# Changing a minibinder against a bacterial N-acetyltransferase

Target N-acetyltransferase: MKELIEPELDENSLVTLQKVTADNFSEICLLSHTLSEAQRNMVADNAYSMVEAQFSDCAWYRGIYADDVPVGFIMLHSGLDDDELEYNGIMLWRFMIAEPYQKLGFGREALVQVIHYLKRKGYPRLYNSCGEGEESPFEFYKKLGFVPTGAYMDDECELVLDITNWQEQEE

Starting binder: MKGRLSRRPYREVERLIRLATEYFKKHGFDPDDPEEYSDLLEFLVLVLMEARKRGEEVDRDMPRNLEEFREFRRRLREQ

This is the structural model for those sequences.
């Protein structure tokens, strides 16, 4: 019997969004350490984000897995204030794919699954902001249908996706 | 997105980090060491997630300091 080589991920790996638990939080936290300095400037550390989520009634977060390998993290915020039902959408608060697993379509697939989920829940819009510069994810979001609102959140460009009329597009 | 979205969660996180830093400095914690700071954040994730579980006592197997947390994490990684 041949010894098994640890499987490598590719574009055909199955992406799933898994709840963070006492058994997997540490491996998801470690993913932030794979990012370059420029990429770390574009998103908060996963551990910090998870601590922050514990103080919010509006946070929703998952580990992103490909073939049950942890590859990323995603966190949403469901309102401007805890009492606001009509923030008119959901905010994509934190989103990252670990550096070794980038450019394999995992980020796109994870966000597509989130968009479908939000559409099923009846949310009309998904908001986001992103830094500008060389490592900016702006073109990634634009390809998914996000458009600038014309406003800024601090020094980040605010974007919005119309979930209600969103259609998944092939690359 | 790197920034804070809501002011209350941000304030609570910063307060907690400050208090935890003061407490653990007495036990050799160096907040300027990126690995130690990372360990503190992971420890807080675990403790706070488990504390949010309503109606359950979670202190039997829960680490109570960074030394116990590192052993807890080591055991997880062996699995």
């Amino acid at each position: 019997m041949k010894e098994l080589i640890e499987p490598e991920l590719d574009e055909n790996s199955l992406v799933t969004l898994q709840k963070v638990t006492a058994d997997n939080f540490s491996e998801i936290c470690l993913l932030s350490h794979t990012l370059s300095e420029a990429q770390r400037n574009m998103v908060a550390d996963n551990a910090y984000s998870m601590v922050e989520a514990q103080f919010s009634d509006c946070a929703w977060y998952r580990g992103i897995y490909a073939d049950d390998v942890p590859v990323g993290f995603i966190m949403l915020h469901s309102g401007l204030d805890d009492d606001e039902l009509e923030y008119n959408g959901i905010m994509l608060w934190r989103f990252m794919i670990a550096e070794p697993y980038q450019k394999l379509g995992f980020g796109r697939e994870a966000l597509v699954q989130v968009i479908h989920y939000l559409k099923r829940k009846g949310y009309p819009r998904l908001y986001n902001s992103c830094g500008e510069g060389e490592e900016s994810p702006f073109e990634f979001y634009k390809k998914l249908g996000f458009v600038p609102t014309g406003a800024y959140m601090d020094d980040e460009c605010e974007l919005v996706l119309d979930i209600t009329n969103w259609q998944e597009q092939e690359e | 997105m790197k920034g804070r979205l809501s002011r209350r969660p941000y304030r609570e996180v910063e307060r907690l980090i400050r208090l935890a830093t003061e407490y653990f400095k007495k036990h050799g914690f160096d907040p300027d060491d990126p690995e130690e700071y990372s360990d503190l954040l992971e420890f807080l994730v675990l403790v706070l997630m488990e504390a949010r579980k309503r109606g359950e006592e979670v202190d039997r197997d829960m680490p109570r300091n960074l030394e116990e947390f590192r052993e807890f994490r080591r055991r997880l990684r062996e699995q």

All structures and binding effects here are predicted by computation, not measured.

## Trial 1: G3E, R4K, V13W

Q: The binder's G3 backbone hydrogen-bonds to target R94, R4 grazes target E52, and V13 rests against target Y48, V51, E52 and F55. What happens when all three change?

A: Predicted affinity decreases sharply, with no reliable pose. Tryptophan may be too bulky at 13, though no change is tested alone. The starting binder remains the reference, the design to beat.

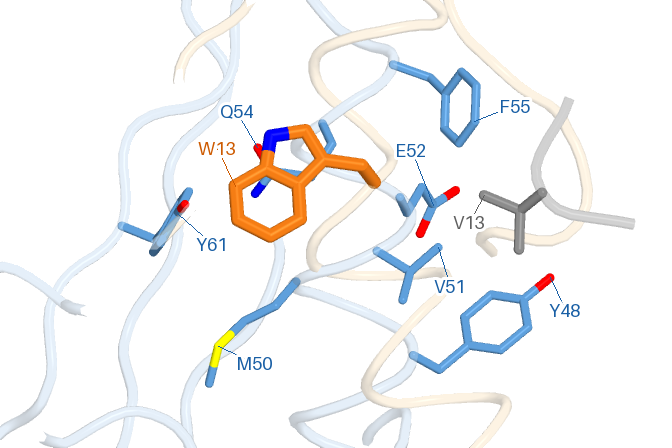
V13W overlaid on the earlier pose near target Y48 and F55, with the old side chain gray, the new orange and target residues blue. The close-ups each come from a single predicted structure, whose polar contacts are dashed; the text goes by what most predictions agree on, which may be fewer bonds.

## Trial 2: P9W, L48Q, F69L

Q: Binder P9 and L48 both touch target F55, while F69 meets target F25. Can other side chains serve?

A: The variant is predicted to bind far more weakly, and its placement is uncertain. Added bulk or polarity may disturb the packing around target F55.

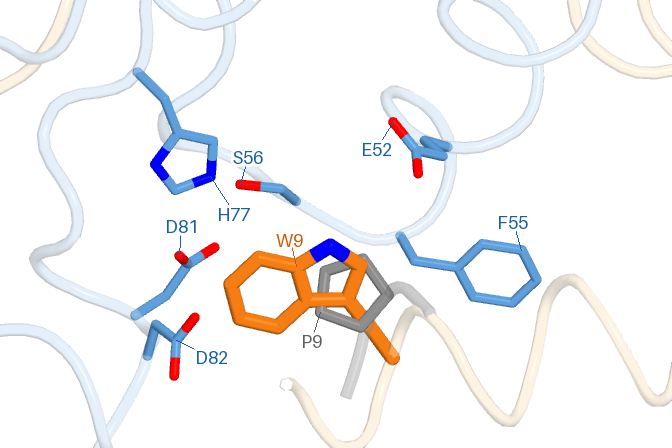
P9W beside target E52, F55 and S56.

## Trial 3: G3M, L16W, Y37W, V45W

Q: Binder V45, in helix 2, sits against target F25, A47 and M50. G3, L16 and, faintly, Y37 reach target R94, F55 and Y48 respectively. What if all four grow?

A: Predicted affinity decreases steeply, leaving no trustworthy pose. Three tryptophans may crowd the interface.

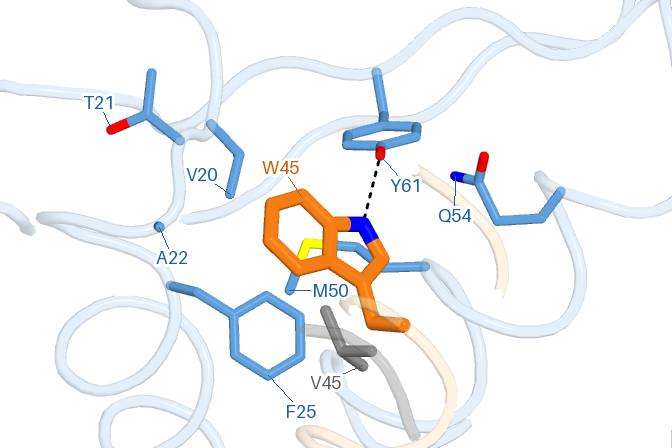
V45W near target F25 and M50.

## Trial 4: L5M, E42L, L48I, L76H

Q: The binder's loop residue L5 lies against target H77, M91 and W93, and E42 hydrogen-bonds to target S26. L48 touches target Q54 and F55, and L76 target D23. How do the replacements fare?

A: They are predicted to bind much more weakly. M5 keeps only target W93, L42 cannot make the hydrogen bond, and binder M1 releases target W93 and R94. A loosened N-terminal loop may contribute.

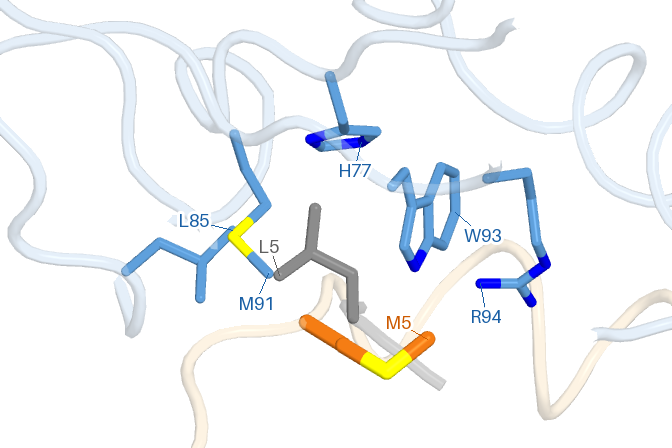
L5M among target H77, M91 and W93.

## Trial 5: E12K, L46W, M49H, R52D

Q: Binder E12 touches target F55, L46 and M49 meet target F25, and R52 forms a salt bridge with target D57. What do two charge reversals and two new rings do?

A: A large decrease in predicted affinity follows, without a dependable pose. Binder D52 could repel target D57, and the rings may fit poorly.

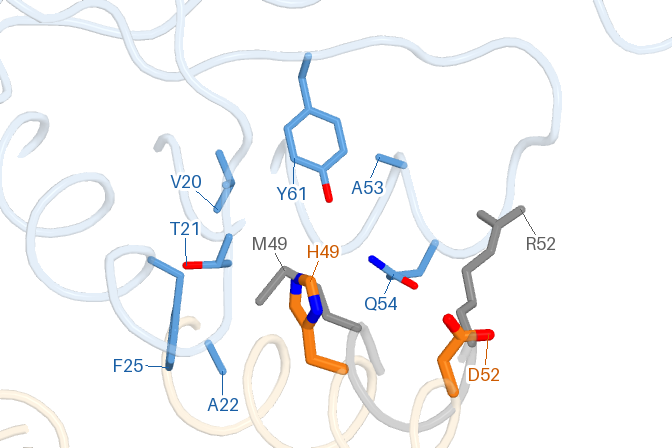
M49H and R52D near target F25 and Q54.

## Trial 6: R4S, L41M, L46I, L48M

Q: Binder R4 brushes target E52, while the three helix 2 leucines cover a surface including target F25, Y48 and F55. Are similar hydrophobic residues interchangeable here?

A: This combination is predicted to bind far more weakly and cannot be placed reliably. Shape may matter, but no contacts are available to confirm it.

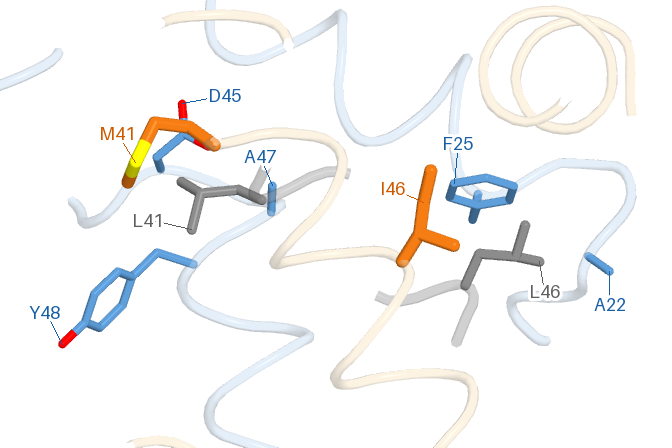
L41M and L46I overlaid on the earlier pose near target F25 and Y48.

## Trial 7: V13M, L48I, R52L, F69I

Q: Binder V13 and L48 flank target F55, R52 hydrogen-bonds to the target backbone around Q54, and F69 touches target F25. What about aliphatic replacements throughout?

A: Predicted affinity decreases greatly, and the pose is unresolved. Crowding at 13 or lost polar bonds at 52 could contribute.

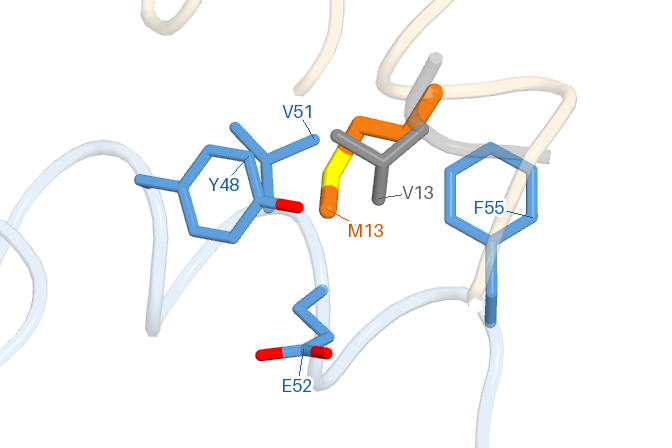
V13M among target Y48, V51, E52 and F55.

## Trial 8: R4K, L5Y, L16Q, M49W

Q: Binder R4 makes little contact, but L5, L16 and M49 lean on target W93, F55 and F25 respectively. Do those rings accept new partners?

A: The design is predicted to bind much more weakly, with no convincing pose. The aromatics may be oversized, and glutamine may suit target F55 poorly.

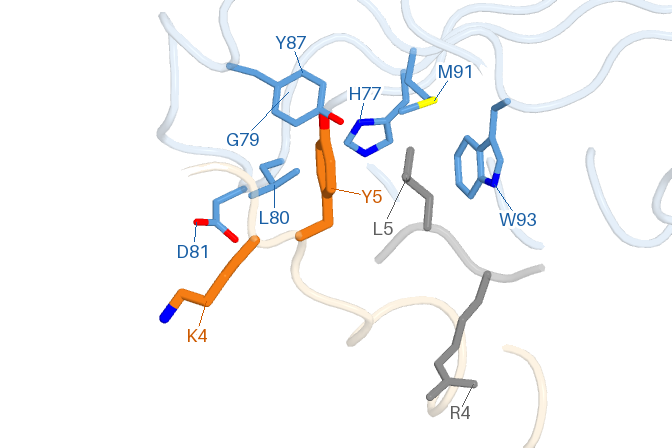
L5Y and R4K overlaid on the earlier pose near target H77 and W93.

## Trial 9: L46F, E50D, F72G, L76F

Q: Binder L46 contacts target A22 and F25, E50 and F72 skim that patch, and L76 touches target D23. What does reshaping this edge do?

A: Predicted affinity decreases sharply, so the start is still the reference. F46 keeps only target F25, and helix 3 loses its contacts, perhaps because glycine destabilizes it.

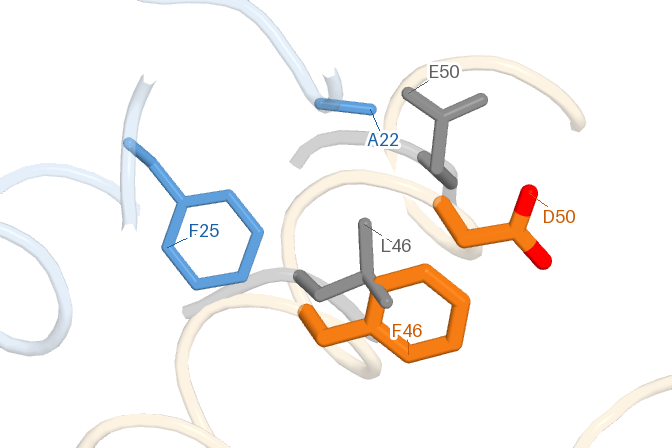
L46F and E50D beside target A22 and F25.

## Trial 10: Y10E, V13A, E42Q, R52K

Q: Binder Y10 grazes target Y48 and E52, which V13 also contacts. E42 hydrogen-bonds to target S26, and R52 pairs with target D57. What follows from changing all four?

A: The variant is predicted to bind more tightly and becomes the reference. A13 retains target V51, E52 and F55, while Q42 keeps the hydrogen bond and adds target L30. The smaller alanine or neutral amide may fit better, outweighing the lost salt bridge and E10's like charge near target E52.

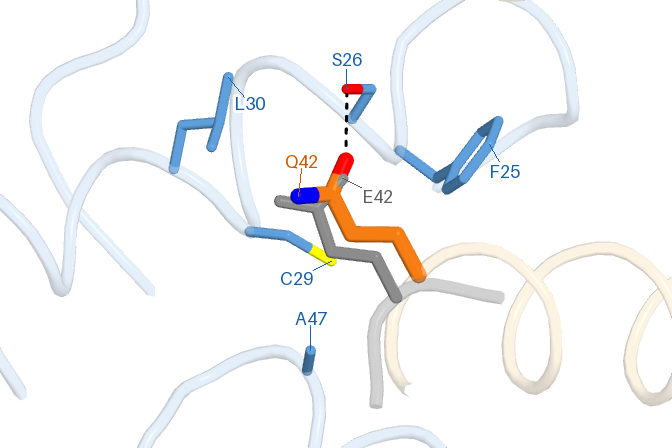
E42Q beside target S26, C29 and L30.

## Trial 11: L5A, S6D, E12K

Q: Binder L5 contacts target H77, M91 and W93, S6 hydrogen-bonds to target D82, and E12 touches target F55. What if the leucine shrinks and the charges change?

A: Predicted affinity decreases, and the reference stays. The pose shifts, and A5 and D6 have no lasting contacts, suggesting that the loop loses an anchor.

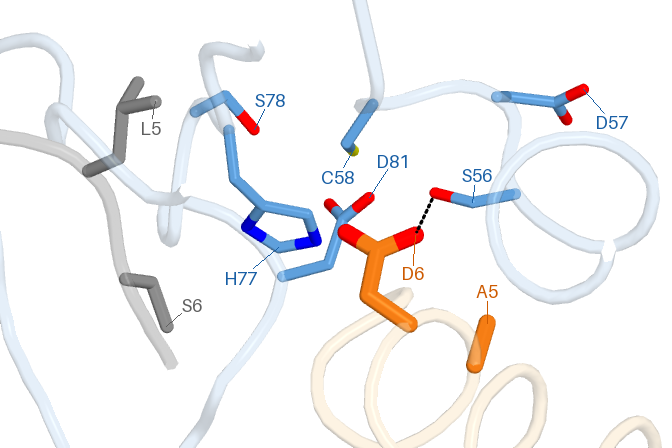
S6D and L5A near target S56 and H77, with the old binder overlaid on the new pose.

## Trial 12: S6D, P9A, R60L

Q: Binder S6 bonds to target D82, P9 touches target E52, F55, S56 and D81, and R60 has no steady partner. How does aspartate at 6 fare in this company?

A: Predicted affinity increases, and all three changes enter the reference. D6 hydrogen-bonds to target S56 and H77, despite nearby target D82, and binder M1 gains backbone bonds to target M42 and R94. Removing proline from helix 1 may let the loop settle, though no change is isolated.

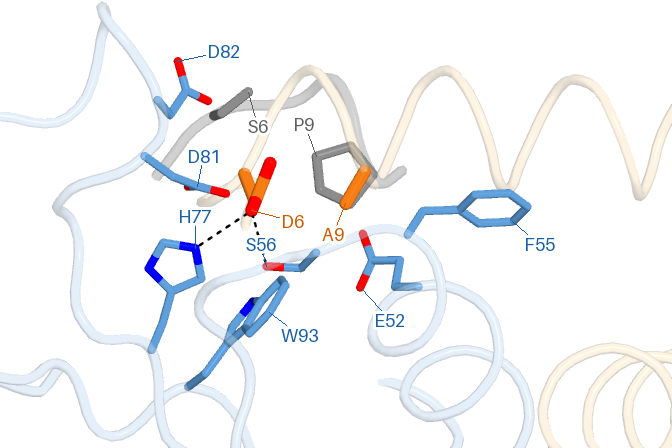
S6D and P9A near target F55, S56 and H77.

## Trial 13: R7Q, E10T, L41F, L46V

Q: Binder R7 forms a salt bridge with target E84, and E10 lies near target E52. L41 touches target A47 and Y48, and L46 target A22 and F25. What comes of replacing them?

A: The result is predicted to bind far more weakly. T10 bonds to target E52 and F41 adds target V51, but the salt bridge goes, and binder V46 and M49 both miss target F25. Uncovering that ring is a plausible cost.

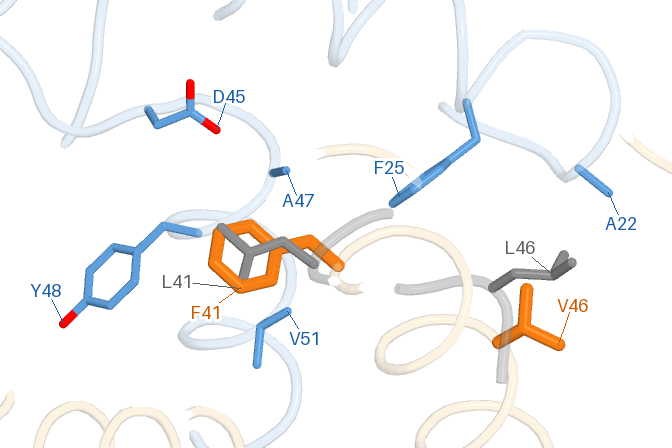
L41F and L46V near target F25, A47 and Y48.

## Trial 14: M1G, R7G, E10R, E14D

Q: Binder M1 rests on target M91 and W93, R7 pairs with target E84, E10 neighbors target E52, and E14 bonds to target Y48. How much do these side chains matter?

A: Predicted affinity is essentially unchanged, so the reference stands. G1 keeps the backbone bond to target R94, and D14 still bonds to target Y48. The lost packing and salt bridge seem dispensable here.

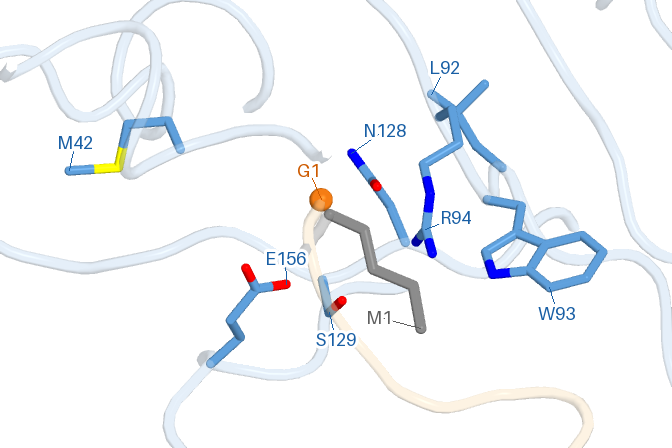
M1G near target M42, W93 and R94.

## Trial 15: L5A, E12K, D61N

Q: Binder L5 now touches target H77, L85, Y87, M91 and W93. E12 meets target F55, and D61 has no steady contact. What does trimming the leucine do now?

A: Predicted binding holds about level, and the reference is kept. A5 retains target H77 and W93, and K12 target F55. Unlike in trial 11, the binder carries A9 and L60, and A9 may help the loop tolerate the loss.

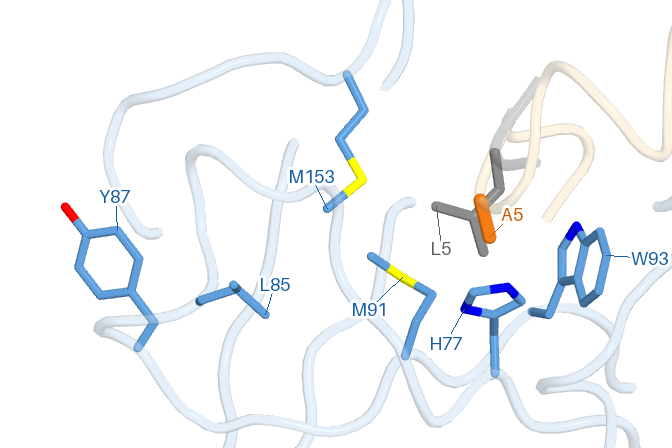
L5A among target H77, Y87 and W93.

## Trial 16: E10Y, A13V, R54D, L76K

Q: Binder E10 and A13 adjoin target E52, R54 lacks a steady partner, and L76 grazes target S26. What if 10 and 13 revert while the others change?

A: This version is predicted to bind more weakly. V13 regains target Y48 and K76 pairs with target D23, but binder M1 loses its bond to target M42. The result fits a preference for alanine at 13 without proving it.

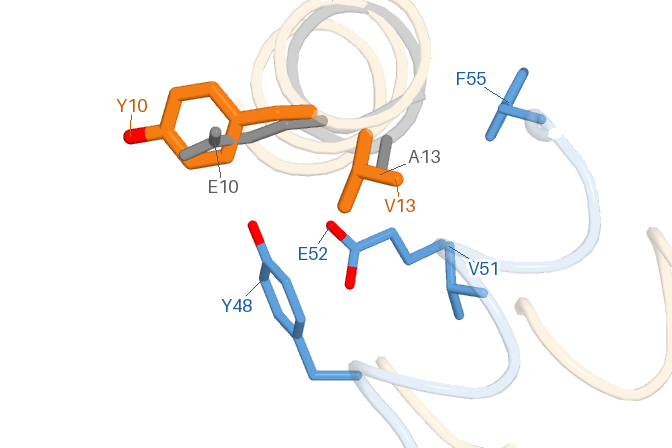
A13V and E10Y near target Y48 and E52.

## Trial 17: D6S, R7G, L48A, K52R

Q: Binder D6 bonds to target S56 and H77, R7 pairs with target E84, L48 covers target V51, Q54 and F55, and K52 skims target Q54. What do three smaller residues and an arginine bring?

A: Predicted affinity barely moves, and the reference remains. The smaller residues shed contacts, while R52 recovers bonds to the target backbone and the salt bridge with target D57. Gains and losses may cancel.

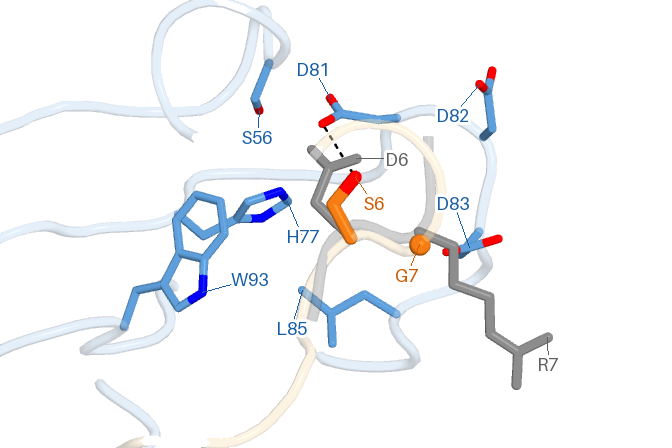
D6S and R7G near target S56, H77 and D82.

## The resulting binder

The best design comes from trial 12. It carries S6D, P9A, Y10E, V13A, E42Q, R52K and R60L, and is predicted to bind far more tightly than the start.

Final binder: MKGRLDRRAEREAERLIRLATEYFKKHGFDPDDPEEYSDLLQFLVLVLMEAKKRGEEVDLDMPRNLEEFREFRRRLREQ

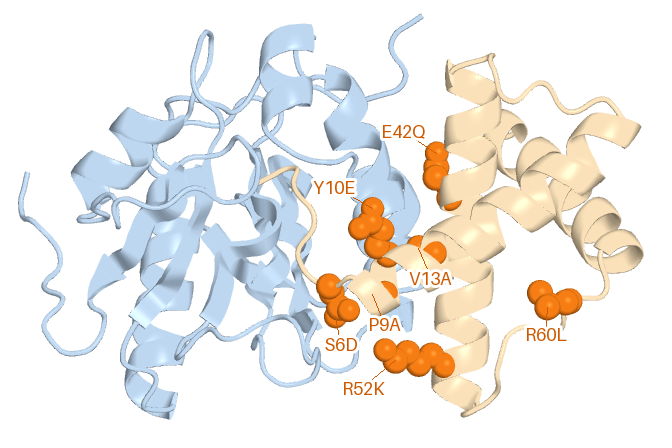
The final complex, with the target pale blue, the binder pale orange and side chains that differ from the start as orange spheres.

The predictions favor moderately sized hydrophobic side chains along helix 2: binder L41, V45, L46, L48 and M49 cover target F25, A47, Y48 and F55, although alanine at 48 is tolerated in a variant with R52. They also favor small residues at binder 9 and 13, against target E52 and F55, and a hydrogen-bonding residue at 42 for target S26. The binder's loop reaches target H77 and W93 through L5 and D6, and target R94 through its backbone, yet its side chains can shrink in the final design at little predicted cost.

The predictions disfavor bulky replacements at binder 9, 13, 45, 46 and 49, and changes that uncover target F25. Because every trial combines changes, each positional preference remains an inference.